# Redesigning a helical minibinder against a NusB/RsmB/TIM44 domain

The target is a NusB/RsmB/TIM44 domain-containing protein, possibly a single domain of it. Its site is mostly helical, with a small hydrophobic patch bordered by charged side chains, many of them arginines.

Target sequence: MQRVTSNSIRLGPTQILEAACAARDLARVEEAMLTVMRAGRSDPQDDELLSTAAKVVWDIVSDSGTVDERERAKLTIRRAVQWLVEEAGNLEGAYSLAHITSDRVTLEDVLVGAARGRKYNPSAARVMAVVRERLDGV

Starting binder, 66 residues in three helices: RRKRRRFRRILERTRNRERRTGDVAEALDLFFDLVDNDEDGNFTEDDVQEMLEELLDFIDDRRRRR

All structures and binding effects here are computed rather than measured, however plausible they look.

## The hydrophobic patch and its rim

Round 1 makes the replacement L28I in binder helix 2, where leucine rests against target Leu111 and Ala115. Predicted binding is far weaker, and the starting design remains the running best. No reliable pose emerges. Isoleucine branches closer to the backbone, which may disturb packing in this particular sequence context.

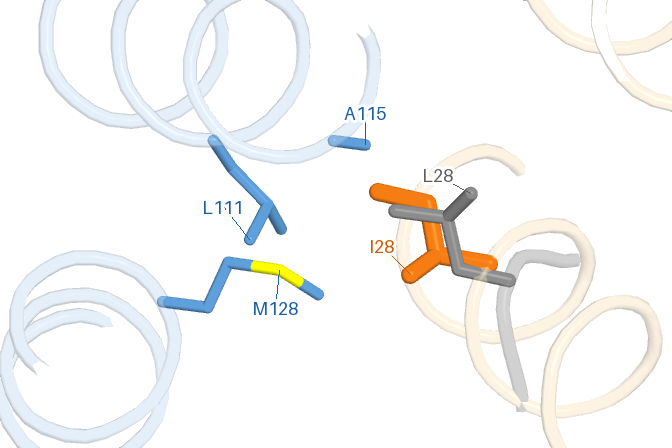
L28I is overlaid on the earlier pose near target Leu111, Ala115 and Met128, with the old side chain gray, the new one orange and target residues blue. In every panel, a dashed line is a polar contact in that particular model; a bond that most other predictions lack is treated as absent in the text.

Round 2 tries D57N in helix 3, where the aspartate forms a salt bridge with target Arg116. Predicted affinity is about the same, and Asp57 stays. The asparagine hydrogen-bonds to Arg116, which probably compensates for the lost charge pair.

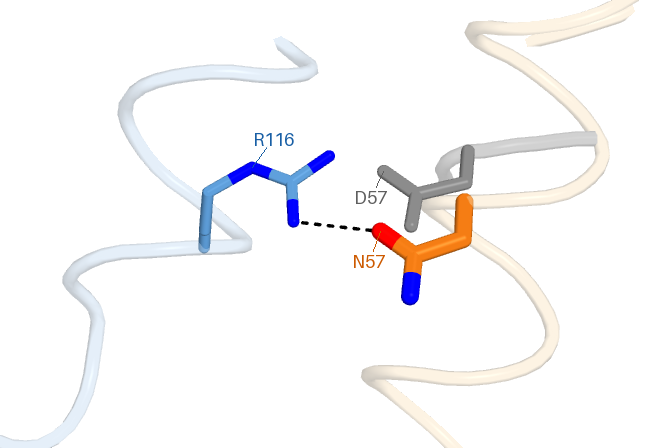
D57N is shown beside target Arg116.

In round 3, A25E replaces a helix 2 alanine that only grazes target Leu111 and Arg132. The variant is expected to be a much weaker binder and is dropped. It cannot be placed with confidence. Although glutamate could pair with arginine, there may be too little room for it here.

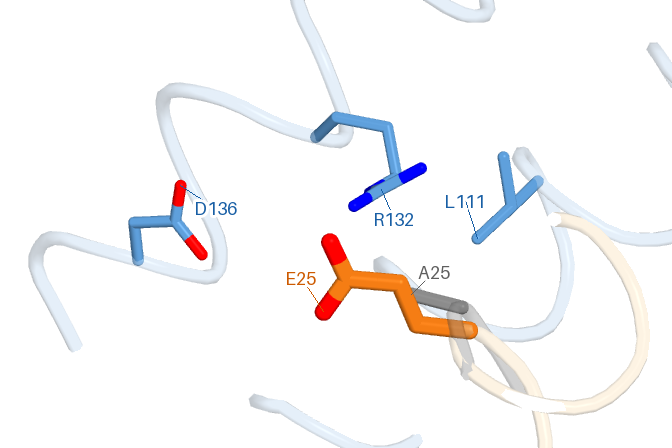
A25E is overlaid on the earlier pose near target Leu111, Arg132 and Asp136.

## Positions outside the contact surface

Round 4 introduces F7R in helix 1, at a phenylalanine with no lasting target contact. Predicted affinity is far higher, and this becomes the running best. Arg7 does not engage the target either. Elsewhere, binder Asp23 gains a salt bridge to target Arg104, while binder Gly22 loses its backbone hydrogen bond to Glu108 and binder Val24 leaves Leu111. The effect seems indirect, perhaps a shift in how the binder sits.

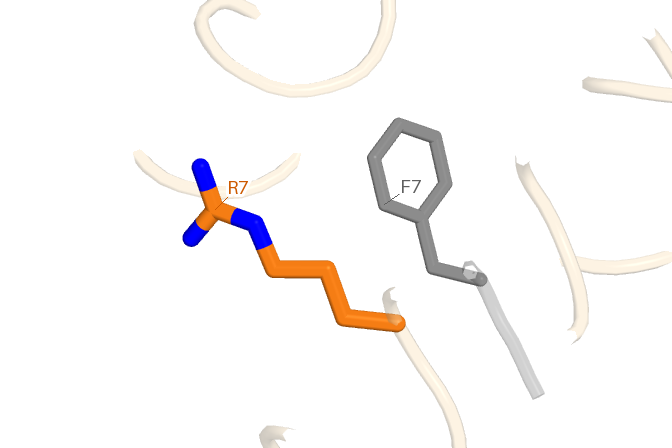
F7R is shown with the old binder overlaid on the new pose and no target residue nearby.

Round 5 tests F58V, at a helix 3 phenylalanine also outside the interface. Predicted binding is essentially unchanged, so Phe58 is retained. Valine stays clear of the target. Binder Leu28 and Leu52 now meet target Ala115, and binder Phe32 meets Met128, apparently to little effect.

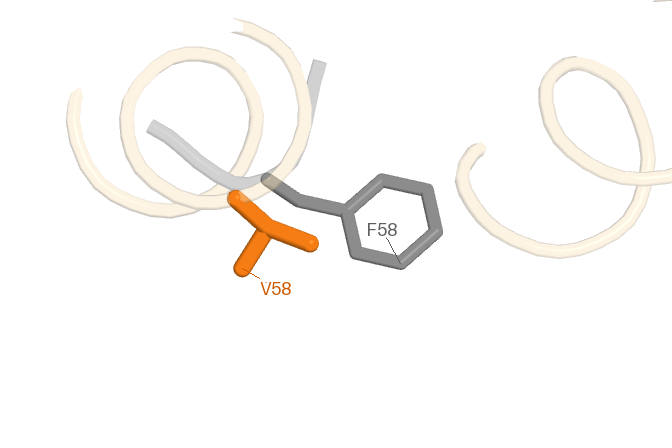
F58V is shown with no target residue close enough to draw.

## The face of helices 2 and 3

Round 6 combines R1S+E53N+D60N. Binder Arg1 has no stable contact, Glu53 brushes target Arg116, and Asp60 forms a salt bridge with that arginine. The set is predicted to strengthen binding and is carried forward.

Ser1 remains free, Asn53 still brushes Arg116, and Asn60 only skims target Val112 and Arg116. Binder Gln49, however, gains hydrogen bonds to the target's Ala115 backbone and to Arg118, against which it also packs. Removing acidic charges may let helix 3 settle differently, but no single replacement can take the credit.

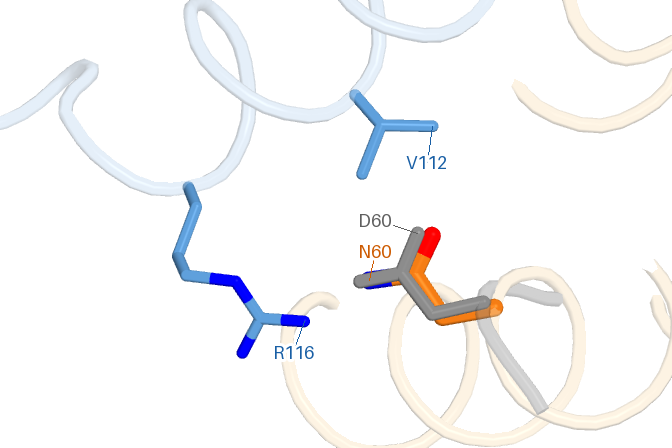
D60N is shown with target Val112 and Arg116.

Round 7 applies Q49Y+L52Y+L56K. Binder Gln49 hydrogen-bonds to target Arg118 and the backbone of Ala115 and Arg116, and lies against Arg118 and Lys119. Binder Leu52 touches Ala115 and Arg118, while binder Leu56 covers Val112, Ala115 and Arg116. Predicted affinity is far lower, and the running best stands. No dependable pose is found. Lost hydrogen bonds, bulky rings and a charge on the hydrophobic patch could each contribute.

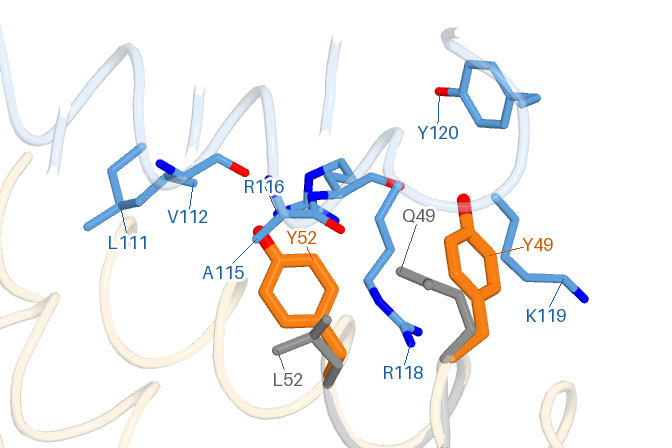
Q49Y+L52Y is overlaid on the earlier pose, with target residues including Ala115, Arg116, Arg118 and Lys119.

In round 8, F32E replaces a helix 2 ring that leans on target Arg118. This is predicted to weaken binding, and Phe32 stays. The glutamate forms a salt bridge with target Arg132, which seemingly does not repay the loss of aromatic packing.

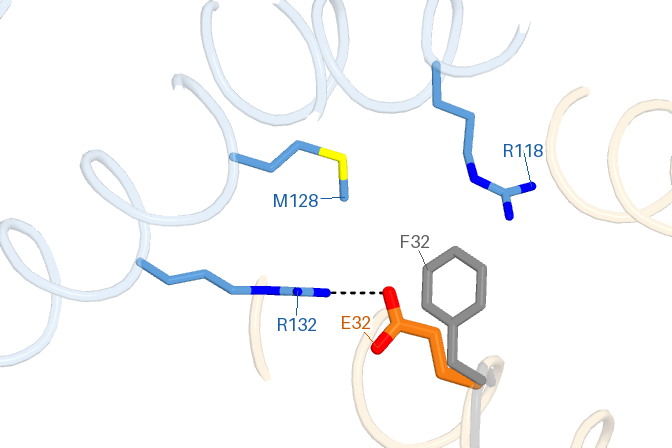
F32E is shown with target Arg118, Met128 and Arg132.

Round 9 makes A27T+L28I in helix 2. Ala27 has no persistent target contact, and Leu28 now rests on target Leu111. The variant is expected to be a stronger binder and becomes the running best. Thr27 makes no contact and Ile28 keeps Leu111, so the contacts do not explain the gain. Given round 1, isoleucine's effect appears to depend on context, whether Thr27 or the replacements adopted in between.

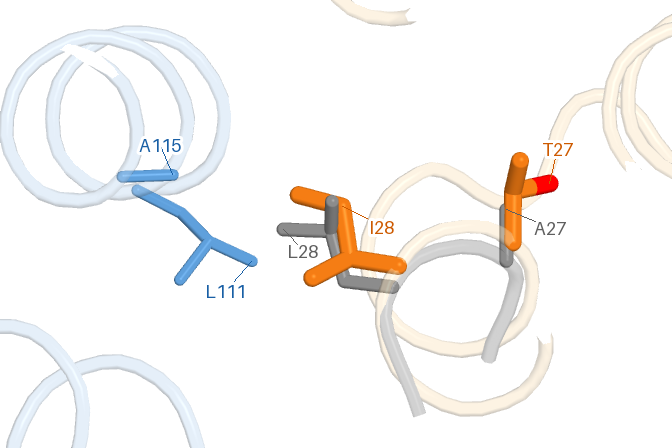
A27T+L28I is shown with target Leu111 and Ala115.

## The outer surface and the middle of helix 3

Round 10 reverses a helix 1 charge with E12R, where the glutamate has no regular target partner. Predicted affinity holds level, and the replacement is not kept. Arginine finds no partner either, which likely explains the indifference.

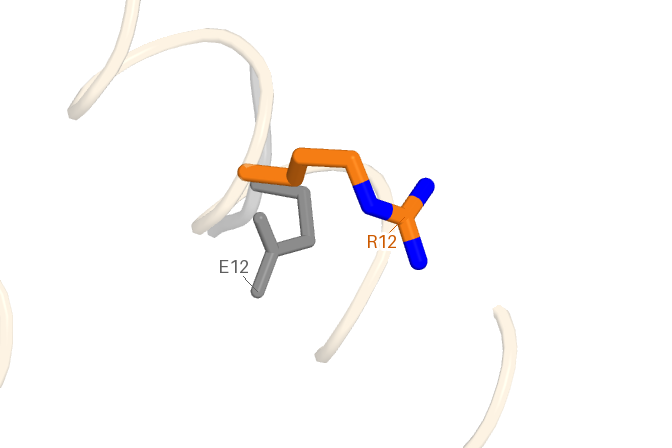
E12R is shown with no target residue nearby.

Round 11 tries L56Y, at the binder leucine lying over target Val112, Ala115 and Arg116. Predicted binding is much weaker, so leucine stays. The complex has no trustworthy pose. Tyrosine is probably too large and polar for this spot, and a need for a compact hydrophobic side chain would also fit round 7.

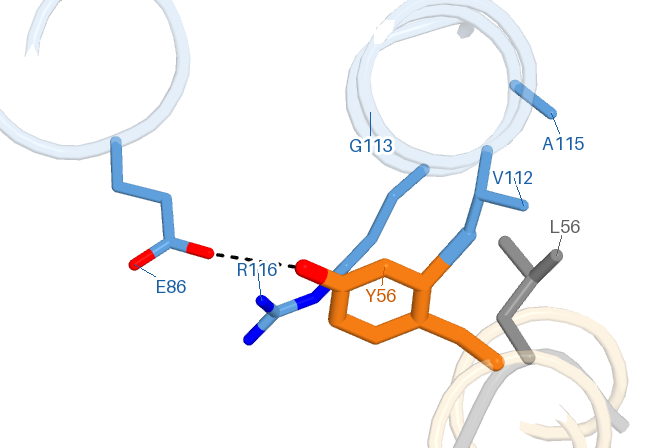
L56Y is shown with target residues including Val112, Ala115 and Arg116.

Round 12 brings R17H+D33E, in helices 1 and 2, where neither original residue holds a target contact. The variant is expected to bind about as well and is set aside. Both new side chains remain unengaged, consistent with a minor role.

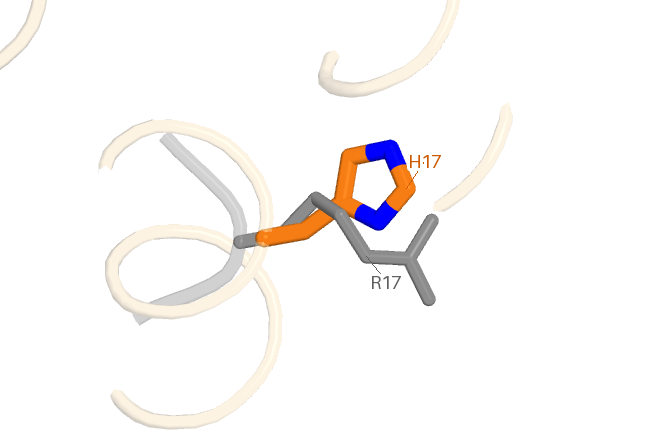
R17H is shown without any neighbouring target residue.

Round 13 tests D33E+G41V, at binder Asp33 and a loop glycine, both off the interface. Predicted binding is much the same, and the running best is unchanged. Neither new residue takes hold of the target, which may be why both are tolerated.

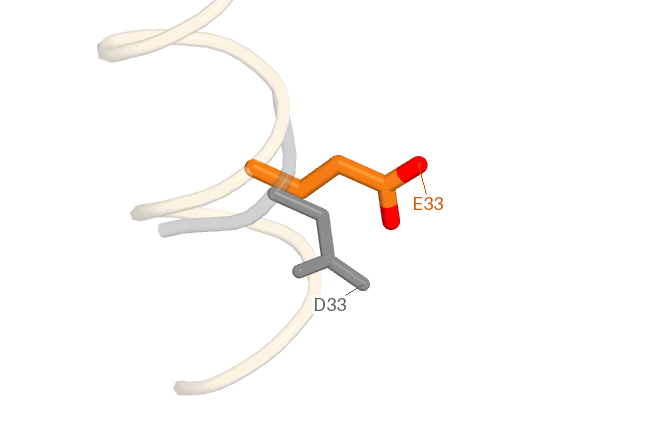
D33E is shown with no target residue in range.

## The end of helix 3 and the start of helix 2

Round 14 makes D57E+R63Q+R66Y. Binder Asp57 pairs with target Arg116. Binder Arg63 forms salt bridges with target Glu108 and Asp109 and hydrogen-bonds to the Val105 backbone, though it sits near the like-charged Arg78. Binder Arg66 has no lasting contact. Predicted affinity is lower, and the set is dropped.

Glu57 only grazes Arg116, Gln63 scarcely reaches Arg78, Glu108 and Asp109, and Tyr66 is free. The lost salt bridges are the likely cause, though their shares cannot be separated.

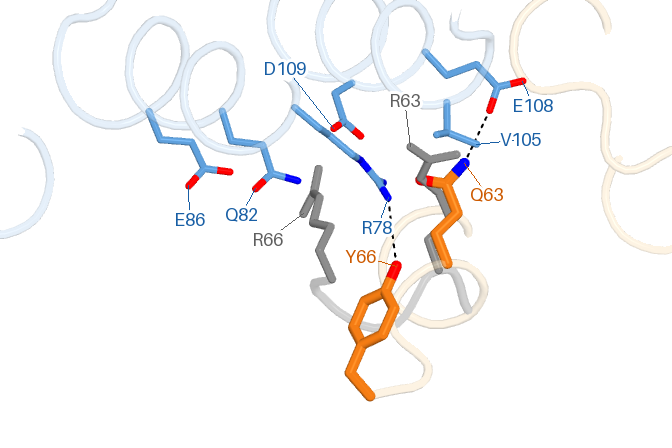
R63Q+R66Y is shown with target residues including Arg78, Val105, Glu108 and Asp109.

Round 15 combines L52N+N60H+R63W. Binder Leu52 rests on target Ala115, Asn60 skims target Val112 and Arg116, and Arg63 holds the network just described. The combination is predicted to weaken binding greatly and is discarded. No convincing pose remains. Losing hydrophobic packing and charge pairing together is a plausible reason, and the added bulk may matter too.

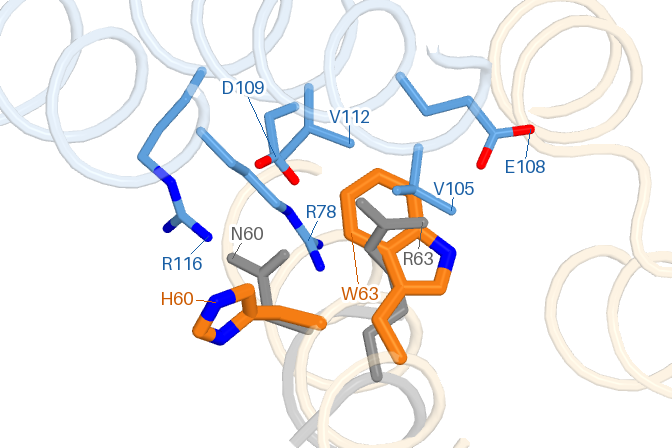
N60H+R63W is overlaid on the earlier pose, with target residues including Glu108, Asp109, Val112 and Arg116.

Round 16 applies A25G+G41V+R66S. Binder Ala25 now sits against target Arg132, while binder Gly41 and Arg66 lack stable contacts. Predicted binding is stronger, and all three replacements are kept.

Gly25 hydrogen-bonds to Arg132 through its backbone, and binder Asp29 gains packing against the same arginine. Val41 and Ser66 stay unengaged. Removing the methyl group may let Arg132 approach, in line with the crowding suspected in round 3, but A25G is not tested alone.

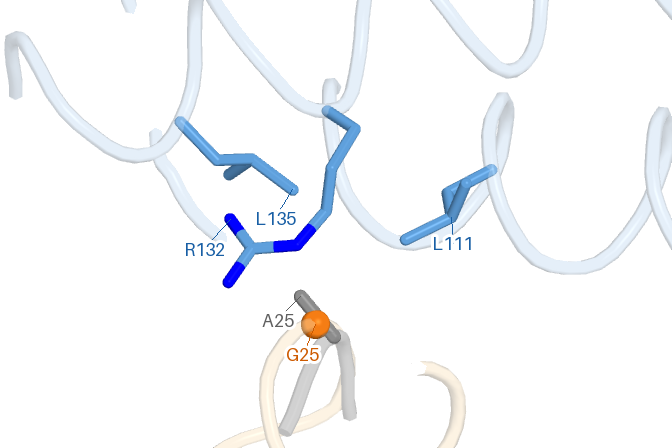
A25G is shown with target Leu111, Arg132 and Leu135.

## The whole interface

The overall best is the round 16 design, R1S+F7R+A25G+A27T+L28I+G41V+E53N+D60N+R66S. Its predicted affinity is far higher than that of the start, and its interface is modelled with confidence.

Final sequence: SRKRRRRRRILERTRNRERRTGDVGETIDLFFDLVDNDEDVNFTEDDVQEMLNELLDFINDRRRRS

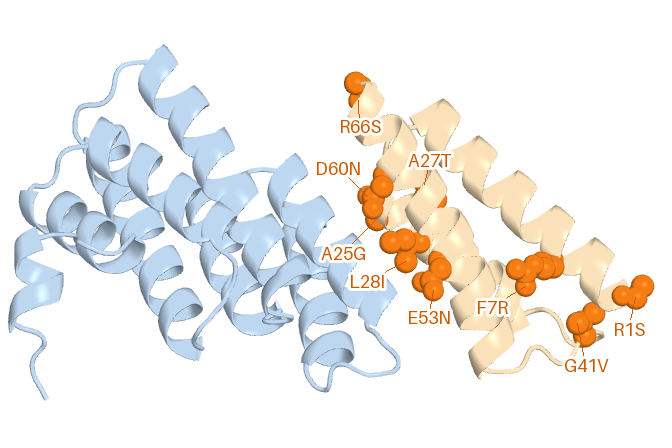
The final complex shows the target in pale blue and the binder in pale orange, with side chains that differ from the start as orange spheres.

The predictions favor aliphatic side chains over the target's Leu111, Val112 and Ala115, supplied by binder Ile28, Leu52 and Leu56, with the choice of leucine or isoleucine at 28 depending on context. Beside them, they favor an aromatic ring at binder position 32 against target Arg118, and a glutamine at 49 that hydrogen-bonds to the target backbone. Binder position 25 seems best kept very small, leaving room for target Arg132.

Around the rim, the favored design matches charges. Binder Asp23, Asp29, Glu45, Asp46 and Asp57 meet target Arg104, Arg132, Arg118, Lys119 and Arg116 respectively, although neutral asparagine serves about as well at 57. Binder Arg63 answers the target's acidic Glu108 and Asp109. Away from the interface, arginine is strongly preferred to phenylalanine at binder position 7.

The predictions disfavor glutamate at binder positions 25 or 32, tyrosine at 56, and combinations that give up Gln49, the helix 3 interface leucines or Arg63.